Substitutions in a minibinder against a bacterial N-acetyltransferase domain-containing protein

The surface covered by the binder was a strongly acidic patch on a bacterial N-acetyltransferase domain-containing protein. It comprised a glutamate-rich helix, the loop leading into it, and a neighboring acidic loop with its flanking strands. The binder was a 64-residue pair of helices.

Target sequence: MKVKLIKLTNDYQEELAEMLSEWKRDQEIHHTNRSPSAIFRHDYHDFDDYLAKLENRVERDGRVPESVFFLLDEERDRLVGAVTIRHYLTDSLLQTGGHIATGIRPSERRKGYATEMIRLALIECQKLGISKVLMTCDKENVGSAKSIMKNGGLLENEFVNSEGQIEQRYWISVH

Starting binder: MSREEEERAFAEARDRARPLRRALRELREAGADPEEIERAKREKKAARAVYMRWYERRQRRLRR

Predicted complex (target, then binder):
Amino acid sequence: MKVKLIKLTNDYQEELAEMLSEWKRDQEIHHTNRSPSAIFRHDYHDFDDYLAKLENRVERDGRVPESVFFLLDEERDRLVGAVTIRHYLTDSLLQTGGHIATGIRPSERRKGYATEMIRLALIECQKLGISKVLMTCDKENVGSAKSIMKNGGLLENEFVNSEGQIEQRYWISVH
Amino acid sequence: MSREEEERAFAEARDRARPLRRALRELREAGADPEEIERAKREKKAARAVYMRWYERRQRRLRR
Repeated sequence: MKVKLIKLTNDYQEELAEMLSEWKRDQEIHHTNRSPSAIFRHDYHDFDDYLAKLENRVERDGRVPESVFFLLDEERDRLVGAVTIRHYLTDSLLQTGGHIATGIRPSERRKGYATEMIRLALIECQKLGISKVLMTCDKENVGSAKSIMKNGGLLENEFVNSEGQIEQRYWISVH
Repeated sequence: MSREEEERAFAEARDRARPLRRALRELREAGADPEEIERAKREKKAARAVYMRWYERRQRRLRR
């Protein structure tokens, strides 16, 4: 598996549109949550505007600065997922959401991409000076939990979130 | 042109453009000769222009 994280550019406009179209259809059919939320926030049909707004550089409307990366399968030159890294935690993010939000393109799930994407995102966290990384996931999302644990995530605690679901909080030390 | 023919043309344009985008990325990562990089840029740009035309045509059809 040869994958890397990239920052989105105009060269990938069409690939992004295909990925997000597929993802939005999957969310409508299966009622899945939109993660990472940043990649769905703005209209990609105005691509220059989408690129300009994709990352928050300053805190605005309760959202912290957030880096956005896309997972590229190098051999196929195909976008297969996305990950976002919040540069610091508010009280709310410290409870749920954490530093890293991830998502795998629906047609590319269950191929080991999530585990590898988290590994790569932790390298980016190190560059940002984040040495203890918080990730959260629903307890029922066994796949996400396994990917976090494979990257050295240690369960701190569980809590019942506002939707009545058991949510797990994991810490990962980045050296 | 039928829907099937349009989908085939779109897929062919995408499949032609994608390897050239990959090739340019790989040449840059390898620190290739500037002339080789410029040639790859021109080839990618030409193939992408064709792909963008079919992509836009397809998007207009799908919005209906």

All structures and outcomes here were computed, so each change in binding is a prediction rather than a measurement. Every mutant was built on and compared with the current lead, initially the starting binder. Residues belong to the binder unless labeled as the target's.

1. R25->K/R48->Y. R25, in helix 1, formed salt bridges with target E74 and D77, while R48, in helix 2, engaged target E14 and the backbone of target N10. The pair was predicted to destabilize the complex. No reliable binding mode emerged. Lost arginine contacts were a plausible cause, but the substitutions could not be judged separately.

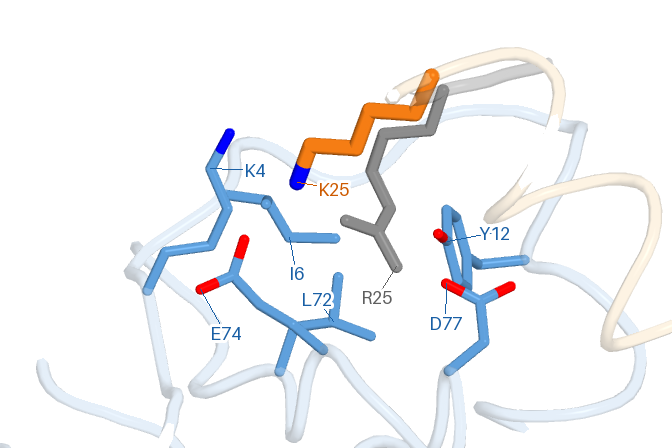
R25->K on the earlier pose near target L72, E74 and D77, with the old side chain gray, the new one orange and target residues blue. These views use one predicted model apiece and draw its polar contacts as dashes; the text counts only contacts that most of the models share.

2. F10->Y/R21->K. In helix 1, F10 grazed target E18, and R21 lay against target D11 and Y12 while holding both the side chain and backbone of target D77. The prediction was a less stable complex. The binder could not be placed with confidence, perhaps because lysine cannot reproduce arginine's spread of hydrogen bonds.

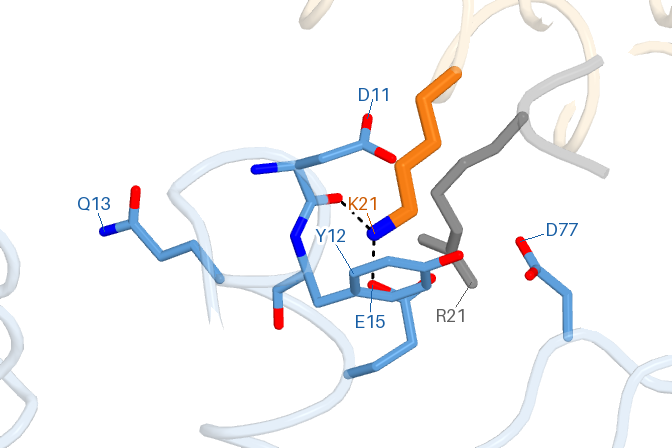
R21->K beside target D11, Y12, E15 and D77.

3. F10->N. This replaced the ring that brushed target E18 with a small amide. Predicted stability was essentially unchanged, and the substitution was not kept. N10 made no lasting contact, while R63 gained a hydrogen bond to target H45. The phenyl ring apparently contributed little.

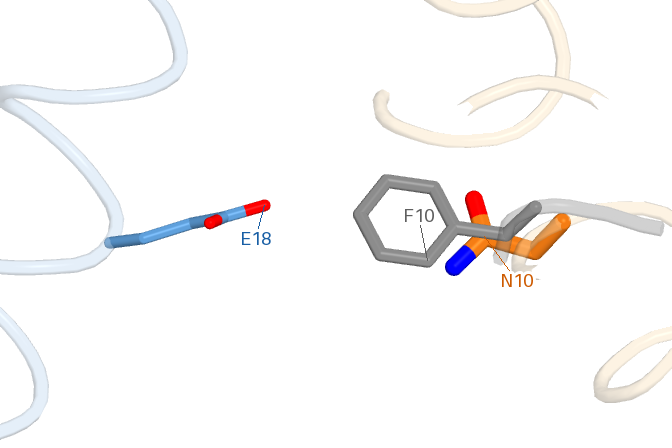
F10->N near target E18.

4. R25->Y/M52->R. Besides its salt bridges, R25 rested on target L72 and hydrogen-bonded to the backbone of target E74. M52, in helix 2, leaned on target E14. Together the substitutions were predicted to destabilize the complex. With no dependable pose, the cause stayed unclear, although a new arginine elsewhere evidently did not make up for the one removed.

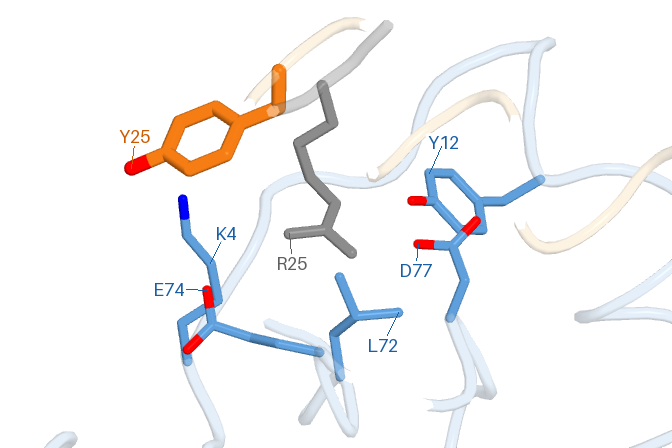
R25->Y on the earlier pose, with target K4, Y12, L72, E74 and D77.

5. R21->V/R48->H. The two arginines had formed salt bridges with target D77 and E14, respectively. Replacing them destabilized the modelled complex. No convincing arrangement was found, probably because the shorter side chains lacked the reach and charge to engage those carboxylates.

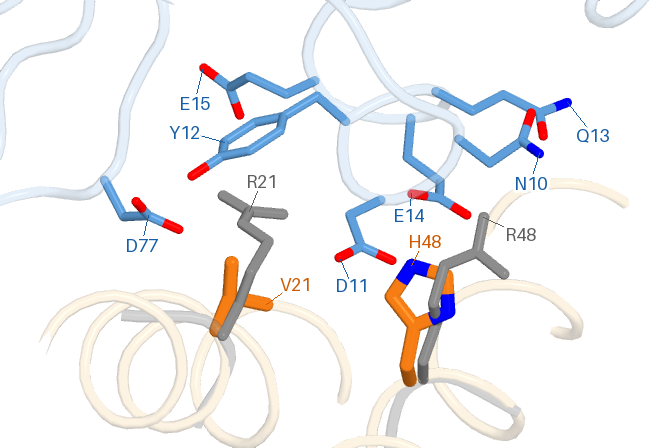
R21->V/R48->H on the earlier pose, with target N10, D11, E14 and D77.

6. Y51->F. Y51, in helix 2, sat against target E14 and hydrogen-bonded to target E18. Removing its hydroxyl was predicted to stabilize the complex greatly, and this mutant became the current lead. F51 still touched target E14, though M52 no longer did. R21 gained a salt bridge to that glutamate, and R48 gained contacts with target D11. The hydroxyl may have cost more to desolvate than its bond repaid, or kept the helices from settling well.

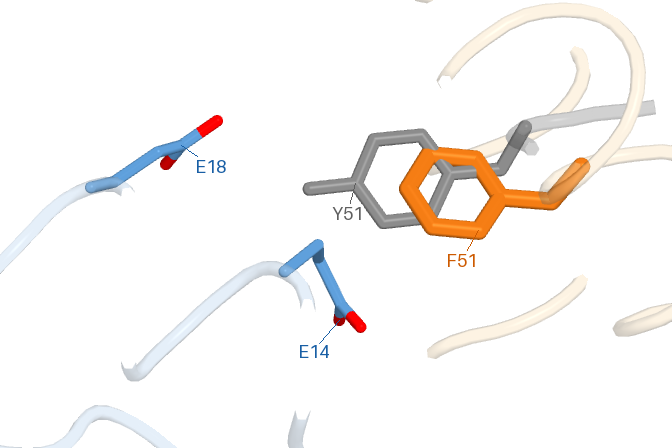
Y51->F beside target E14 and E18.

7. R18->H/R22->Y. In helix 1, R18 paired with target E15 and E18, and R22 touched target E75 and bonded to its backbone. This mutant was predicted to destabilize the complex. The binder adopted another pose, with H18 at target E75, R76 and D77, and Y22 on target D11. Removing two positive charges may have loosened its alignment on the acidic surface.

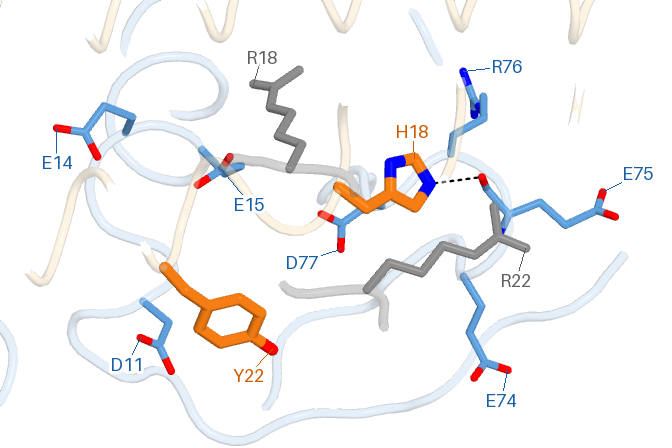
R18->H/R22->Y with target D11, E15, E75, R76 and D77.

8. R21->L. In the current lead, R21 bridged target E14 and D77 and bonded to the backbones of target D11 and D77. A large destabilization was predicted. The mutant had no trustworthy pose. Leucine offers neither charge nor side-chain hydrogen bonds, so it probably could not tie the target's helix to the region around its acidic loop.

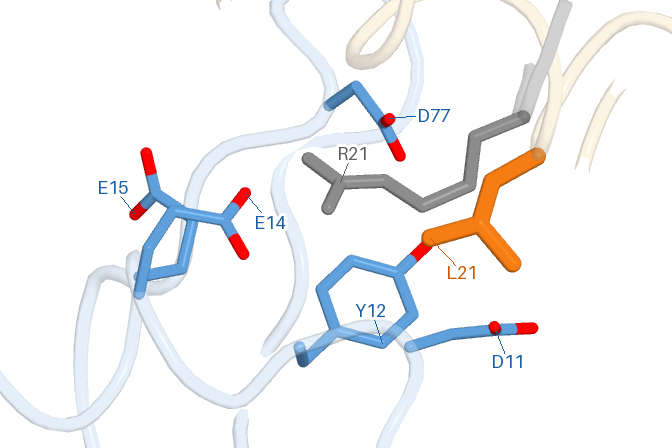
R21->L on the earlier pose, among target D11, Y12, E14 and D77.

9. Y55->I/R63->Q. In helix 2, Y55 rested on target E14, and R63 only skimmed target H45. The computed complex was strongly destabilized. In a shifted pose, I55 met target A17 and E18, Q63 had no steady partner, and R21, R22 and R25 each lost a contact. The branched isoleucine may have seated the helix differently, although the lost charge could also have mattered.

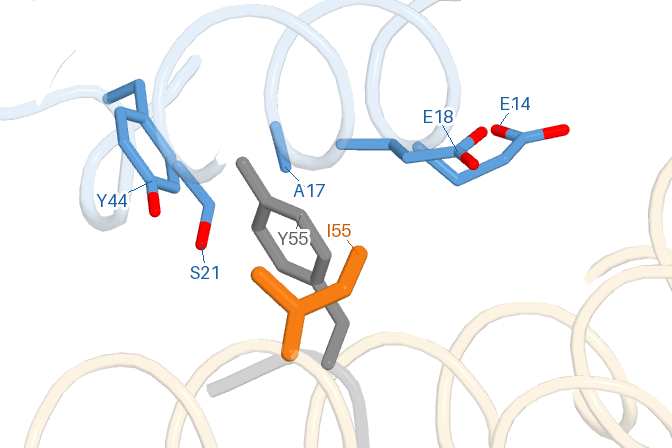
Y55->I near target E14, A17 and E18, with the old binder laid onto the new pose.

10. F10->Y. F10 had no persistent target contact in the current lead. Adding a hydroxyl was predicted to stabilize the complex, and the substitution was carried forward. Y10 just reached target E18, which lost its salt bridge to R18. So light a contact did not fully explain the gain, but the result pointed to R21->K as the liability in mutant 2.

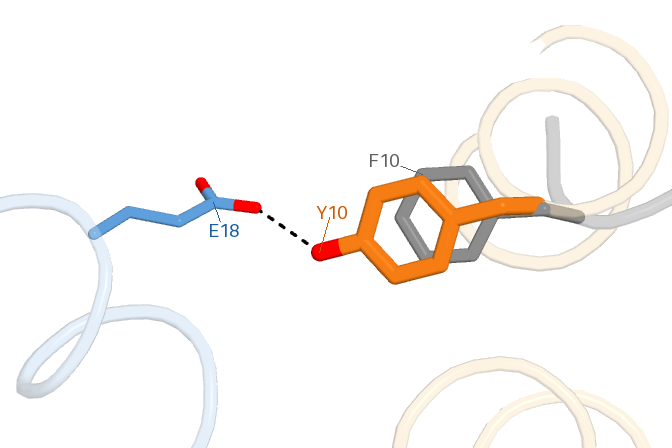
F10->Y near target E18.

11. R18->V/R22->K. R18 paired with target E15 and touched target D77. R22 lay along target E75 and D77, bonding to the former's backbone. The combination stabilized the predicted complex and became the current lead. V18 made only glancing contacts, while K22 kept the arginine's interactions and added a salt bridge to target E75. That bridge may have helped, though neither substitution was tested alone.

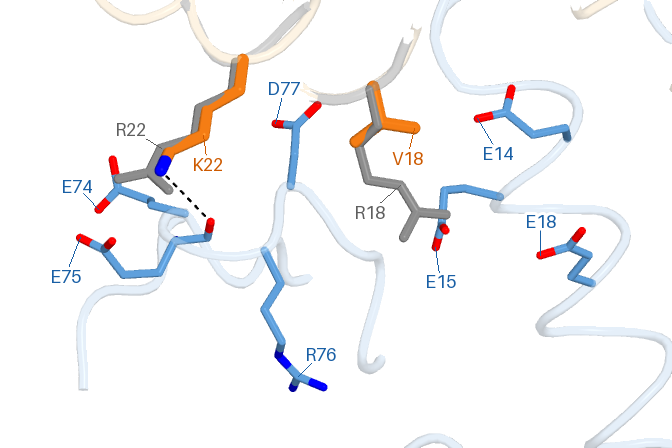
R18->V/R22->K with target E14, E15, E75 and D77.

12. R21->K. R21 still linked target E14 and D77 and held the target backbone at D11 and D77. Lysine was predicted to destabilize the complex severely. In a different pose, K21 kept the bridge to target D77 and bonded to target Y12, but lacked the backbone bonds and the bridge to target E14. The site seemed to need arginine's broad guanidinium group as well as its charge.

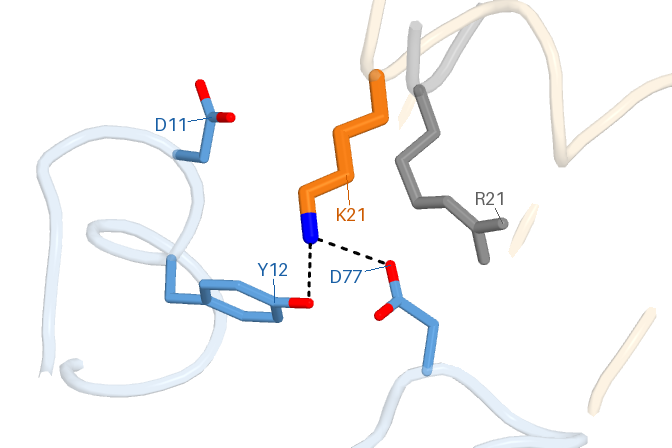
R21->K near target D11, Y12 and D77, with the old binder laid onto the new pose.

13. M52->L. M52 now lay against target Q13. The exchange was predicted to destabilize the complex sharply. L52 scarcely reached target E14, Y55 lost contact with target A17, and R63 with target H45. Flexible methionine may have fitted where branched leucine could not, although these modest changes did not readily explain so large an effect.

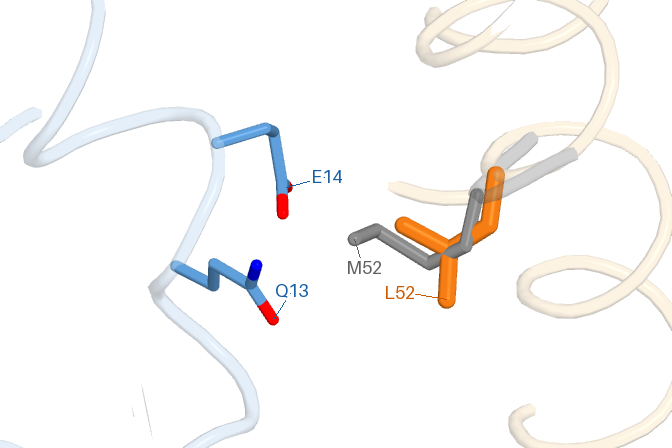
M52->L beside target Q13 and E14.

14. F51->Y/Y55->H. F51 touched target E14, and Y55 covered target Q13, E14 and A17. The modelled complex came out far less stable. No pose was reliable enough to interpret. Mutant 6 made the restored hydroxyl a suspect, leaving the histidine's own effect unknown.

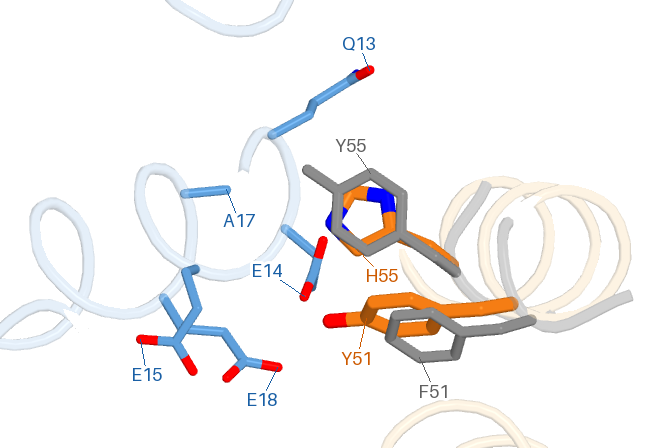
F51->Y/Y55->H on the earlier pose, with target Q13, E14, A17 and E18.

15. F51->Y. Here only the ring resting on target E14 changed. This too was predicted to destabilize the complex greatly. The pose shifted, taking Y51 to target E75 and R76, while Y10, R21 and K22 each lost a hydrogen bond. Along with mutant 6, this suggested that the site suited a ring without a polar tip.

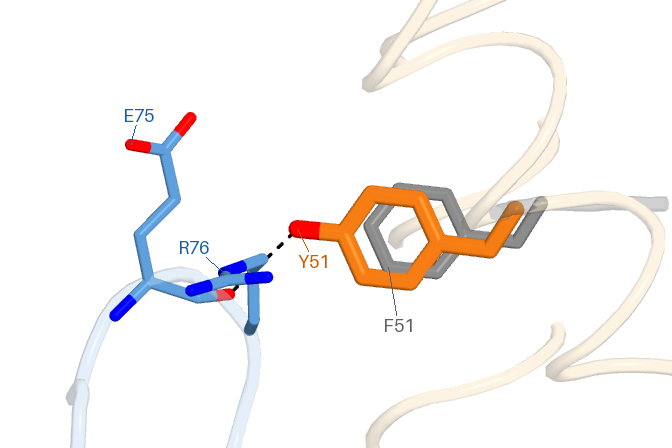
F51->Y near target E75 and R76, with the old binder laid onto the new pose.

16. K44->Y/Y55->H. K44, in helix 2, formed a salt bridge with target D11, and Y55 lay across target Q13, E14 and A17. Stabilization was predicted, making this the current lead. Y44 touched and hydrogen-bonded to both target D11 and E14. H55 sat on target A17 and E18 and bonded to target S21. R21 traded its contacts with target D11 for new ones with target E14 and E15. The smaller histidine may have fitted better along the target helix, but the substitutions came together.

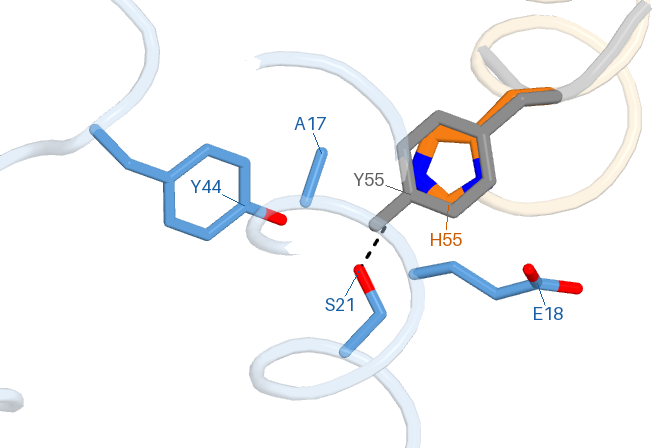
Y55->H near target A17, E18 and S21, with the old binder laid onto the new pose.

17. E56->K. E56, in helix 2, hydrogen-bonded to target H45. Reversing its charge was predicted to destabilize the complex. K56 merely rested against that histidine, and hydrogen bonds from R48 to target N10 and from H55 to target S21 disappeared. Despite the acidic surface nearby, this spot appeared to prefer a hydrogen-bond acceptor.

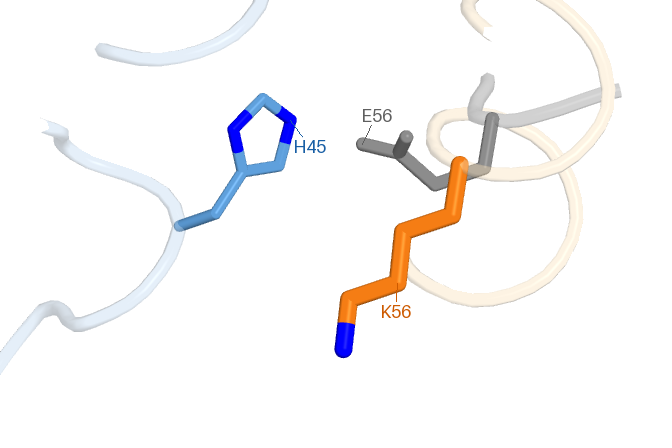
E56->K beside target H45.

18. H55->Y. H55 contacted target A17, E18 and S21. Restoring tyrosine strongly destabilized the computed complex. Y55 lay on target E14 and A17 without bonding to target S21, and R21 and K22 lost contacts too. Histidine therefore mattered, at least alongside Y44, possibly because the larger ring disturbed the arrangement around target E14.

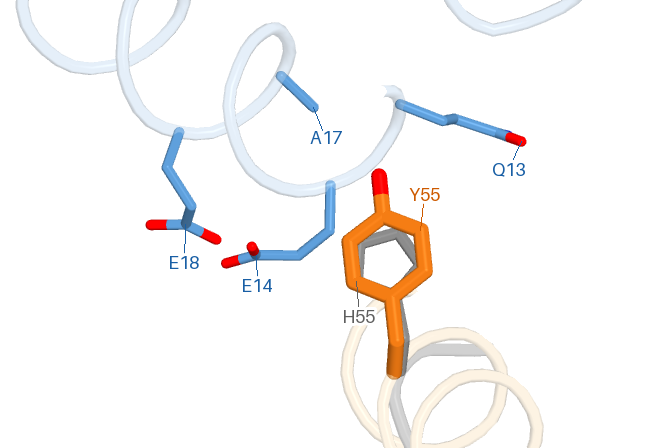
H55->Y near target Q13, E14, A17 and E18, with the old binder laid onto the new pose.

The best design overall was mutant 16, which carried F10->Y/R18->V/R22->K/K44->Y/Y51->F/Y55->H. It had a confidently modelled interface and was predicted to form a far more stable complex than the starting binder.

Final binder: MSREEEERAYAEARDRAVPLRKALRELREAGADPEEIERAKREYKAARAVFMRWHERRQRRLRR

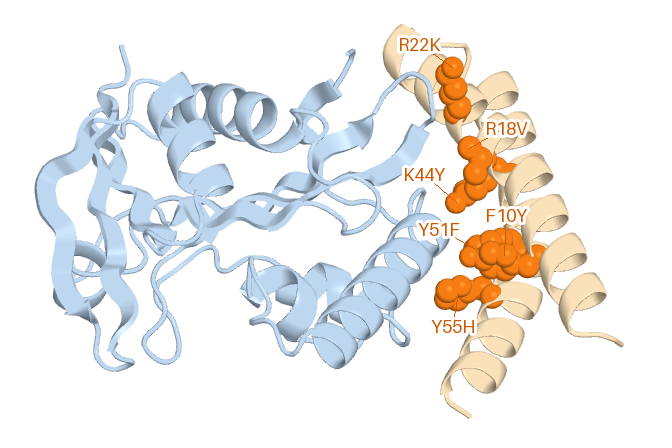
The whole final complex, with the target pale blue, the binder pale orange and side chains that differ from the start as orange spheres.

On helix 1, the predictions favored precisely placed positive groups. The clearest need was arginine at 21, which in the final design bridged target E14, E15 and D77. K22 and R25 held the target's acidic loop, although their support came only from paired substitutions. Tyrosine was preferred at 10, where it ultimately hydrogen-bonded to target E18, and position 18 could do without its charge when K22 was present.

On helix 2, the predictions favored close fit and specific hydrogen bonds: phenylalanine at 51 and methionine at 52 against the target helix, histidine at 55 reaching target S21, and glutamate at 56 facing target H45. Y44 and R48 covered target N10, D11 and E14, but neither was varied alone. The changes to avoid were lysine or leucine at 21, a hydroxyl on the ring at 51, leucine at 52, tyrosine at 55 alongside Y44, and lysine at 56. Even on this acidic target, more positive charge did not guarantee better predicted binding.